The site on this PilZ domain-containing protein from Betaproteobacteria poses a mixed chemical problem. Strands offer a greasy surface with a tyrosine at its heart, but acidic side chains sit around it. A binder has to cover the greasy part without burying charge that goes unanswered. The structures and the binding outcomes described here are all computed, and no experiment stands behind them.

Target sequence: MRERRRNHRFNLQGKVLLELGGQRFEFPAADISVSGVGVMLDVAVLGAKPSGAVGICTIESPDLACPVEAYVSVMRIRRVGHQHLVGLRFESISDEQLQVIQAYESLLRARSAKRAAGPVSST

Starting nanobody: QVQLVESGGGLVQAGGSLRLSCAASGRARRIATVGWFRQAPGKEREIVGAINVYLERTYYADSVRGRVTISRDYAQNTVYLQMNSLKPEDTAVYYCAASLKVTSTVPTRPEDYDYWGQGTQVTVSS

The two are predicted to dock like this:
């Protein structure tokens, strides 16, 4: 089954605390968008049939104004070397938490535009 | 914005059973927790039971444990409270309530809930 991503993913430094099936995990964050967060992990640690499972994630990053908390489902799993890039889709996220992600995206877009424009004399 | 409507209340003999329904509309897909509360005349609202619908975790107050079950119909955005072995002291107005807050727990206090139904009367006669 192929899943099509609708939103651009931005690289993210930080960690994802995942509670799934009564167990708690911590993984390095890989990327983020308004629709989900990517993590690098050995998928075997999630147990049998992780795809579709629902849990809670907390995203902690120096790049975010505050931690983001959401209900997530385990979606896309792609092998990368000895680990997997696992997509966690936001099943429920507040508008306030979503705005934290959007602010990060805007900051990155502004930094890219500033680098491309260089020093200019304008207002 | 969430709207909640209770139904299924009425008069029932002691030892009988009743099923209450809580139908949700509006932004109902954002509901994380549904709680059932009751209020007898002259008393404060008290928790009967609650469900965290994403984690499928339930809580039941000691006064009703073993006699009630909370269940959900995902297709209809409806949560049910099945009450068995009813006693006269179960007589109260029953309310459903909802919270959209992300939590790993099952909230039990009225102040943890932001949206409330109008209530449905349950009367248990001896």
């Amino acid at each position: 089954m192929r899943e099509r991503r609708r939103n651009h993913r931005f690289n993210l430094q930080g960690k994802v605390l995942l509670e799934l099936g009564g167990q708690r995990f911590e993984f390095p964050a890989a990327d983020i968008s308004v629709s989900g967060v990517g993590v690098m992990l050995d998928v075997a640690v999630l147990g049998a049939k992780p795809s579709g499972a629902v849990g809670i994630c907390t995203i902690e990053s120096p790049d975010l104004a505050c931690p983001v908390e959401a209900y997530v489902s385990v979606m896309r799993i792609r092998r990368v070397g000895h680990q997997h890039l696992v997509g966690l889709r936001f099943e429920s996220i507040s508008d306030e938490q979503l705005q934290v992600i959007q602010a990060y995206e805007s900051l990155l877009r502004a930094r890219s535009a500033k680098r491309a424009a260089g020093p200019v004399s304008s207002t | 914005q969430v709207q909640l409507v209770e139904s299924g209340g009425g008069l029932v003999q002691a030892g009988g059973s009743l099923r209450l329904s809580c139908a949700a509309s509006g932004r109902a897909r954002r509901i994380a927790t549904v709680g059932w509360f009751r209020q007898a005349p002259g008393k404060e609202r008290e928790i009967v039971g609650a469900i965290n619908v994403y984690l499928e975790r339930t809580y039941y107050a000691d006064s009703v444990r073993g006699r009630v079950t909370i269940s959900r119909d995902y297709a209809q955005n409806t949560v049910y409270l099945q009450m068995n072995s009813l006693k006269p002291e179960d007589t109260a107005v029953y309310y459903c309530a909802a919270s959209l807050k992300v939590t790993s727990t099952v909230p039990t206090r009225p102040e943890d809930y932001d949206y409330w139904g109008q209530g449905t009367q349950v009367t248990v006669s001896s």

Residue numbers simply count along each chain, so the nanobody's are not a standard antibody scheme. In the starting model, target Y71 is the hub. The binder's A32 (CDR1), Y54 and L55 (both CDR2) and V102 (CDR3) rest against it, while N52 and the backbone of T103 hydrogen-bond to it. V102 also reaches target I56, E69 and A70, and Y54 touches S92. Around the rim, binder R27 and R30 form salt bridges with target D95, and R57 forms one with E19. This is the first baseline.

## Y54F in CDR2

Taken alone, the Y54F mutant may well bind the target more tightly than the baseline, by the model's prediction. Y54 lies against target Y71 and S92; F54 keeps both contacts and adds E91. The ring that covers Y71 survives, and the lost hydroxyl had no hydrogen bond in the model. The extra contact is only a modest clue to the gain. F54 enters the baseline.

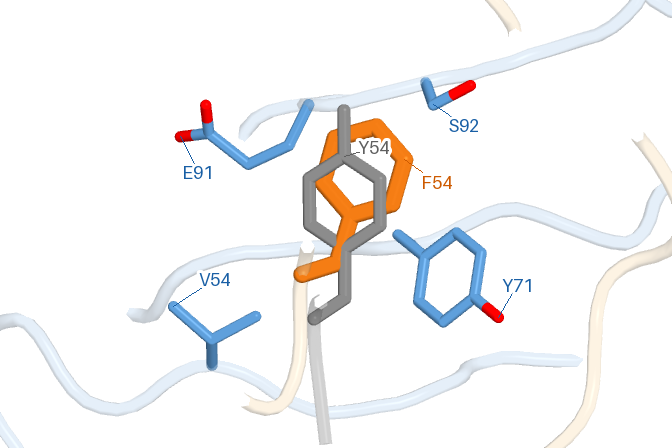
Close-up of Y54F, with the old side chain in gray, the new one in orange and target residues V54, Y71, E91 and S92 in blue. Throughout, dashed lines are the polar contacts of just the one model drawn; the text goes by what most predictions agree on, which may be fewer bonds.

## V102S in CDR3

If V102S is applied to the binder, predicted binding goes down sharply. V102 sits in CDR3 against target I56, E69, A70 and Y71. With S102, the model can't place the side chain reliably, so no replacement contacts can be read. The likely reason is that a small, polar serine covers this largely greasy patch poorly. The baseline keeps V102.

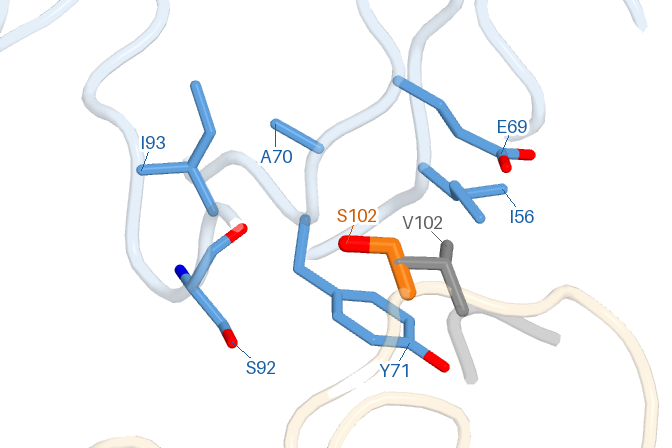
Close-up of V102S, old side chain gray and new one orange, with target residues I56, E69, A70, Y71, S92 and I93.

## F54S in CDR2

Carrying F54S, the binder is predicted to bind far worse than the baseline. F54 spreads its ring over target Y71, E91 and S92. S54 has no dependable position in the model. Serine has neither the ring nor the bulk to cover Y71, which probably accounts for the loss. F54 stays.

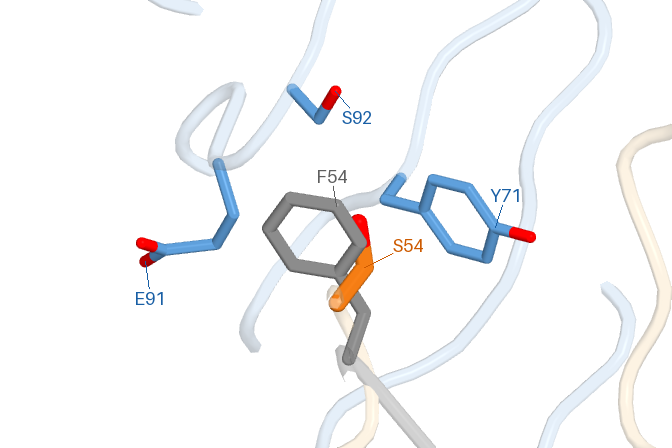
Close-up of F54S, showing the old and new side chains with target residues Y71, E91 and S92.

## R29K in CDR1 with S104R in CDR3

It seems, from the prediction, that the mutant with R29K and S104R together binds the target more strongly than the baseline. Residue 29 has no lasting contact with the target as either arginine or lysine. Residue 104 changes a great deal: S104 only grazes target E19 and I56, whereas R104 forms salt bridges with E19 and E69, lies against I56 and hydrogen-bonds to T58.

Elsewhere, binder L55 now reaches target G55 and I56, and R57 pairs with E19. A positive charge between two acids is a plausible source of the gain, but the changes come together, so the credit can't yet be divided. Both are carried forward.

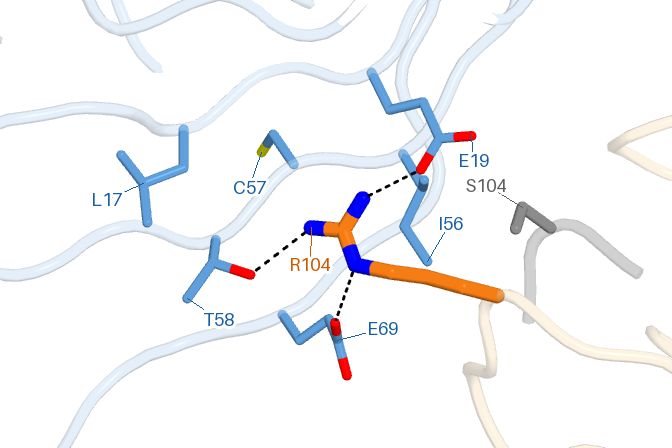
Close-up of S104R, from the mutant that also carries R29K, with target residues L17, E19, I56, C57, T58 and E69.

## L55G in CDR2

Taken alone, the L55G mutant may well bind the target much less tightly than the baseline, as computed. L55 fits against target G55, I56 and Y71. Glycine has no side chain to offer there, and the model finds no trustworthy arrangement for it. Losing the greasy contact is the simplest explanation. L55 remains in the baseline.

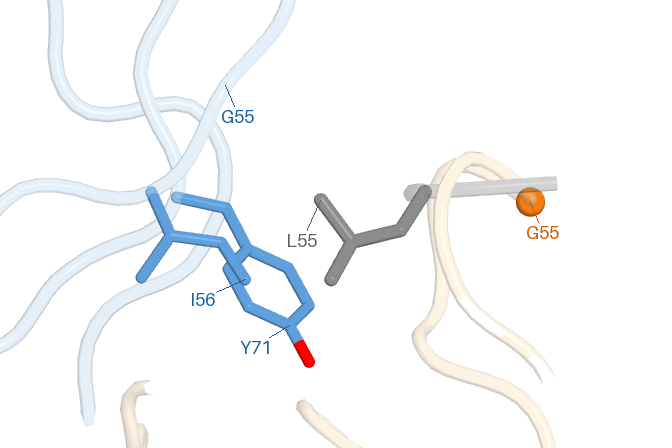
Close-up of L55G, with target residues G55, I56 and Y71.

## L55S in CDR2

If L55S is applied to the binder, binding is expected to go down by a large margin. The leucine being replaced is the same one that covers target G55, I56 and Y71. Serine restores a little size but brings a polar group, and its placement is again uncertain. Leucine's larger, greasy side chain probably suits I56 and Y71 better. The baseline is unchanged.

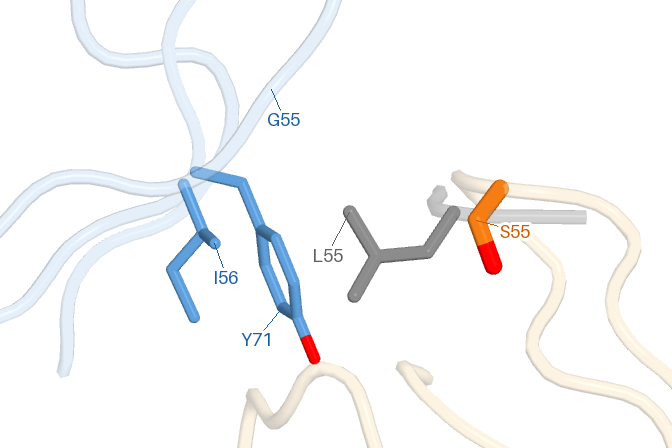
Close-up of L55S, the mutant laid onto the earlier design's pose, with target residues G55, I56 and Y71.

## R104L in CDR3

Carrying R104L, the binder is predicted to bind far worse than the baseline. This mutant tests residue 104 by itself. R104 pairs with target E19 and E69, touches I56 and hydrogen-bonds to T58. Leucine could in principle suit I56, but it can't answer either acid, and the model gives it no settled position. The missing charge is the likely problem. R104 is kept.

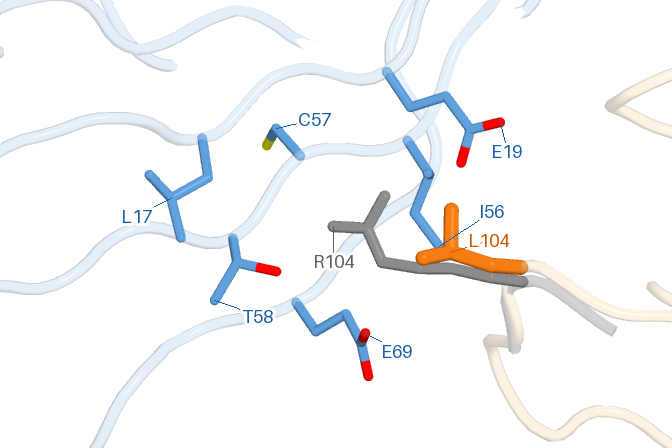
Close-up of R104L, with target residues L17, E19, I56, C57, T58 and E69.

## F54R in CDR2

It seems that the F54R mutant binds the target far less strongly than the baseline, according to the model. In the current baseline F54 covers target V54 as well as Y71, E91 and S92. The nearby E91 might make an arginine look reasonable, yet no reliable contact emerges for R54. Giving up the aromatic ring over V54 and Y71 probably costs more than a charge near E91 can return. F54 stays in place.

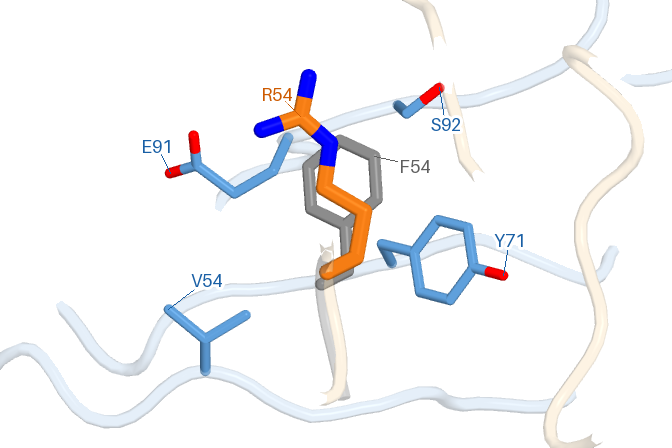
Close-up of F54R, the mutant laid onto the earlier design's pose, with target residues V54, Y71, E91 and S92.

## R104K in CDR3

Taken alone, the R104K mutant may well bind the target less tightly than the baseline, on the model's prediction. K104 still lies against target I56, but the salt bridges to E19 and E69 and the hydrogen bond to T58 are gone. It also sits near target R24, a like charge. A positive charge alone is apparently not enough here; it has to reach the acids. The baseline retains R104.

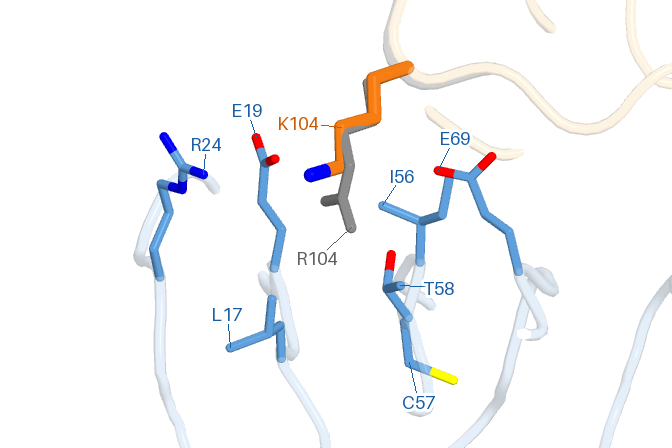
Close-up of R104K, with target residues L17, E19, R24, I56, C57, T58 and E69.

## L55R in CDR2 with R104Y in CDR3

If L55R and R104Y are applied to the binder together, predicted binding goes down steeply. The first replaces the leucine against target G55, I56 and Y71; the second removes the arginine that serves E19, E69, I56 and T58. Neither new side chain is placed with any certainty. The pair puts a charge where the surface is greasy and takes one away where it is acidic, which may explain the drop, though how much each change contributes is unknown. Neither is adopted.

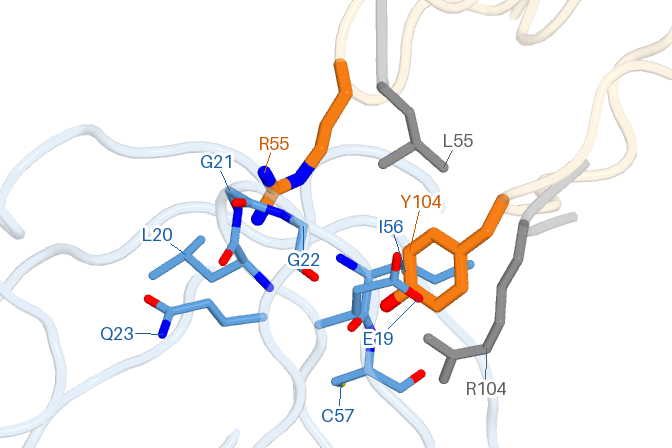
Close-up of R104Y and L55R, the mutant laid onto the earlier design's pose, with target residues E19, L20, G21, G22, Q23, I56 and C57.

## F54Y in CDR2

Carrying F54Y, the binder is predicted to bind better than the baseline. This puts back the starting residue, now in a binder that has K29 and R104. F54 and Y54 touch the same target residues: V54, Y71, E91 and S92. The contacts therefore don't explain the gain. The ring is common to both, and the value of the hydroxyl seems to depend on the surrounding design. Y54 joins the baseline.

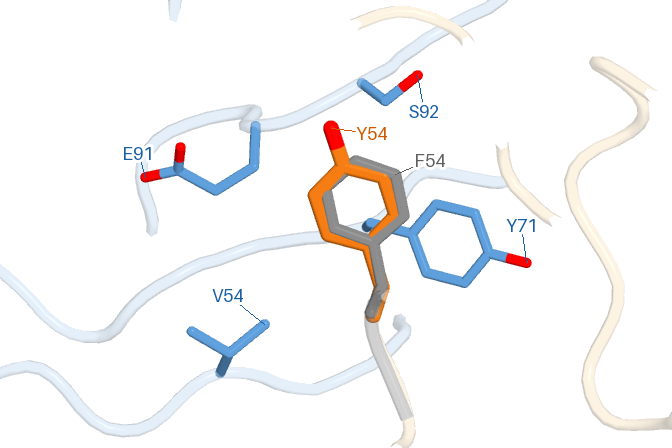
Close-up of F54Y, with target residues V54, Y71, E91 and S92.

## L55P in CDR2

It seems, by computation, that the L55P mutant binds the target far less strongly than the baseline. L55 again starts out against target G55, I56 and Y71, and P55 has no clear position. Proline is fairly greasy, so polarity is not the obvious fault; its rigid ring may simply be a poor stand-in for leucine's longer, flexible side chain. L55 is retained.

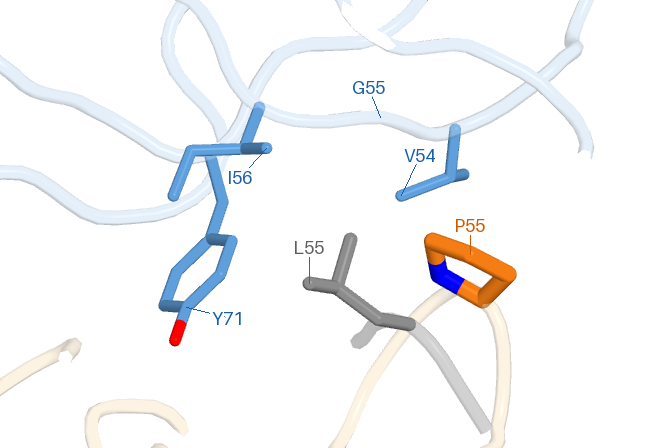
Close-up of L55P, the mutant laid onto the earlier design's pose, with target residues V54, G55, I56 and Y71.

## R57H in CDR2

Taken alone, the R57H mutant may well bind the target much less tightly than the baseline, the model predicts. R57 forms a salt bridge with target E19. H57 makes no lasting contact, although binder R104 now also rests against E19. Histidine is shorter than arginine and mostly uncharged near neutral pH, so it probably leaves the acid poorly answered. R57 stays.

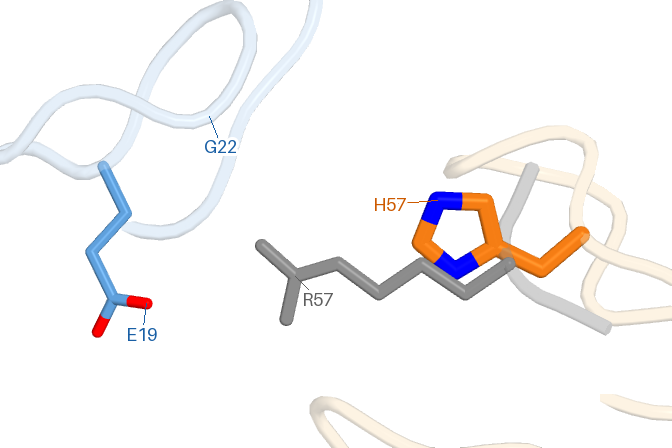
Close-up of R57H, with target residues E19 and G22.

## A32S in CDR1

If A32S is applied to the binder, binding is predicted to go up. A32 only rests against target Y71. S32 keeps that contact and adds a hydrogen bond to the same tyrosine, while binder R30 newly touches I93. A small polar group beside a tyrosine hydroxyl is a sensible source of the gain. S32 becomes part of the baseline.

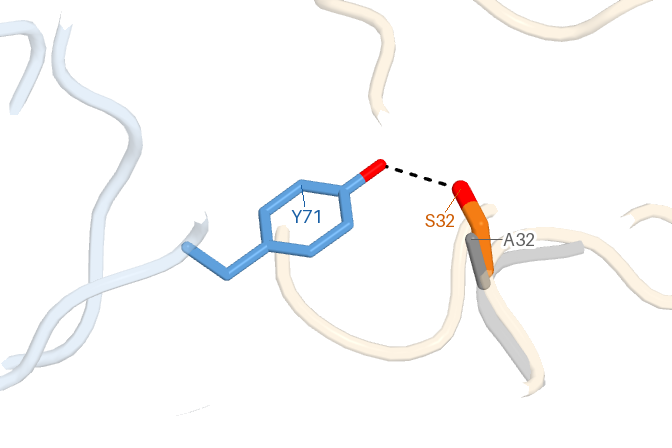
Close-up of A32S, with target residue Y71.

## R30K in CDR1 with R104V in CDR3

Carrying R30K and R104V, the binder is predicted to bind far worse than the baseline. In the baseline, R30 hydrogen-bonds to target S92 and touches I93 and S94. K30 instead hydrogen-bonds to the backbone of I93 and forms a salt bridge with D95.

R104 loses more. It pairs with E19 and E69, hydrogen-bonds to T58 and to the backbone of L17, and lies against I56; V104 keeps only I56. Binder Y54 also loses target V54. The unanswered acids are a likely cause, but this mutant can't separate the two changes. Both are dropped.

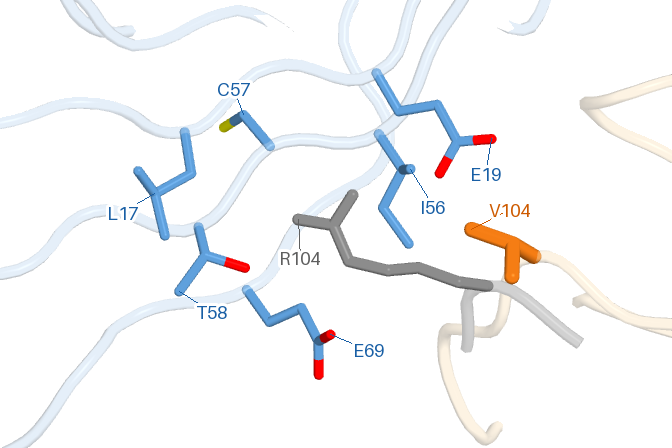
Close-up of R104V, from the mutant that also carries R30K, with target residues L17, E19, I56, C57, T58 and E69.

## R30K in CDR1

It seems that the R30K mutant binds the target less strongly than the baseline, again as a prediction. The contacts change as they do in the double mutant: K30 gains the salt bridge with target D95 and the hydrogen bond to the I93 backbone, but gives up S92 and the contacts with I93 and S94. Arginine's broader polar group may suit this loop better, though the contacts alone don't settle it. The loss is smaller in kind than the double mutant's, which suggests that R104V adds to the damage there. R30 stays.

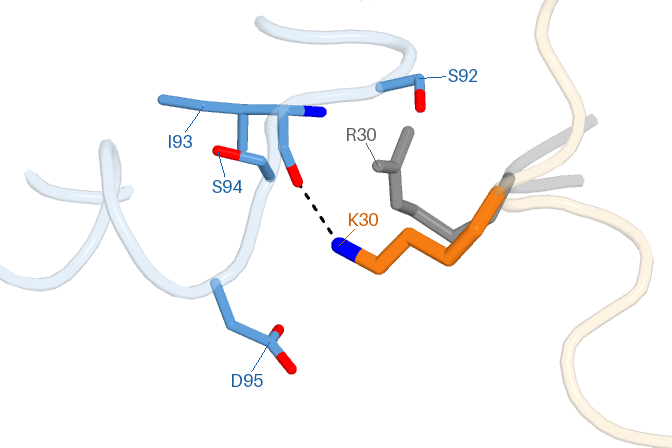
Close-up of R30K, with target residues S92, I93, S94 and D95.

## The design that stands, and what the site wants

The best design is the baseline after A32S. It differs from the start by R29K, A32S and S104R, with tyrosine back at position 54, and is predicted to bind far better than the start.

Final nanobody: QVQLVESGGGLVQAGGSLRLSCAASGRAKRISTVGWFRQAPGKEREIVGAINVYLERTYYADSVRGRVTISRDYAQNTVYLQMNSLKPEDTAVYYCAASLKVTRTVPTRPEDYDYWGQGTQVTVSS

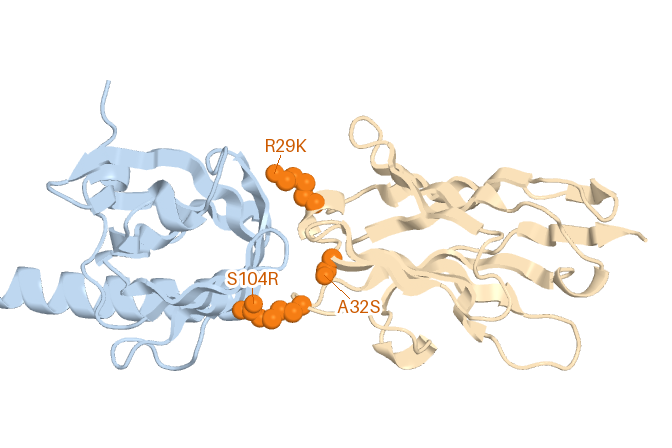
The whole final complex, target pale blue and binder pale orange, with the side chains that differ from the start as orange spheres.

The predictions favor a greasy, aromatic center framed by arginines. Binder position 54 wants an aromatic ring over target Y71: serine and arginine both fail there, while the choice between phenylalanine and tyrosine depends on the rest of the design. Position 55 wants leucine against target G55, I56 and Y71; glycine, serine and proline all fare far worse. Position 102 favors valine over serine, the only alternative tried. Position 32 does better with serine, which can hydrogen-bond to Y71, than with alanine.

At the acidic edge, position 104 wants arginine to serve target E19 and E69. Lysine is worse and leucine far worse, while tyrosine and valine were tried only alongside other changes. Position 57 favors arginine over histidine opposite E19, and position 30 favors arginine over lysine near S92 to D95. The effect of K29 is unresolved, since it arrives with R104 and shows no lasting contact. R27, N52 and T103 make contacts but are never varied, so their importance is untested.

What to avoid, then, is shrinking or polarizing the side chains that cover Y71 and I56, and leaving E19 and E69 without a well-placed positive charge.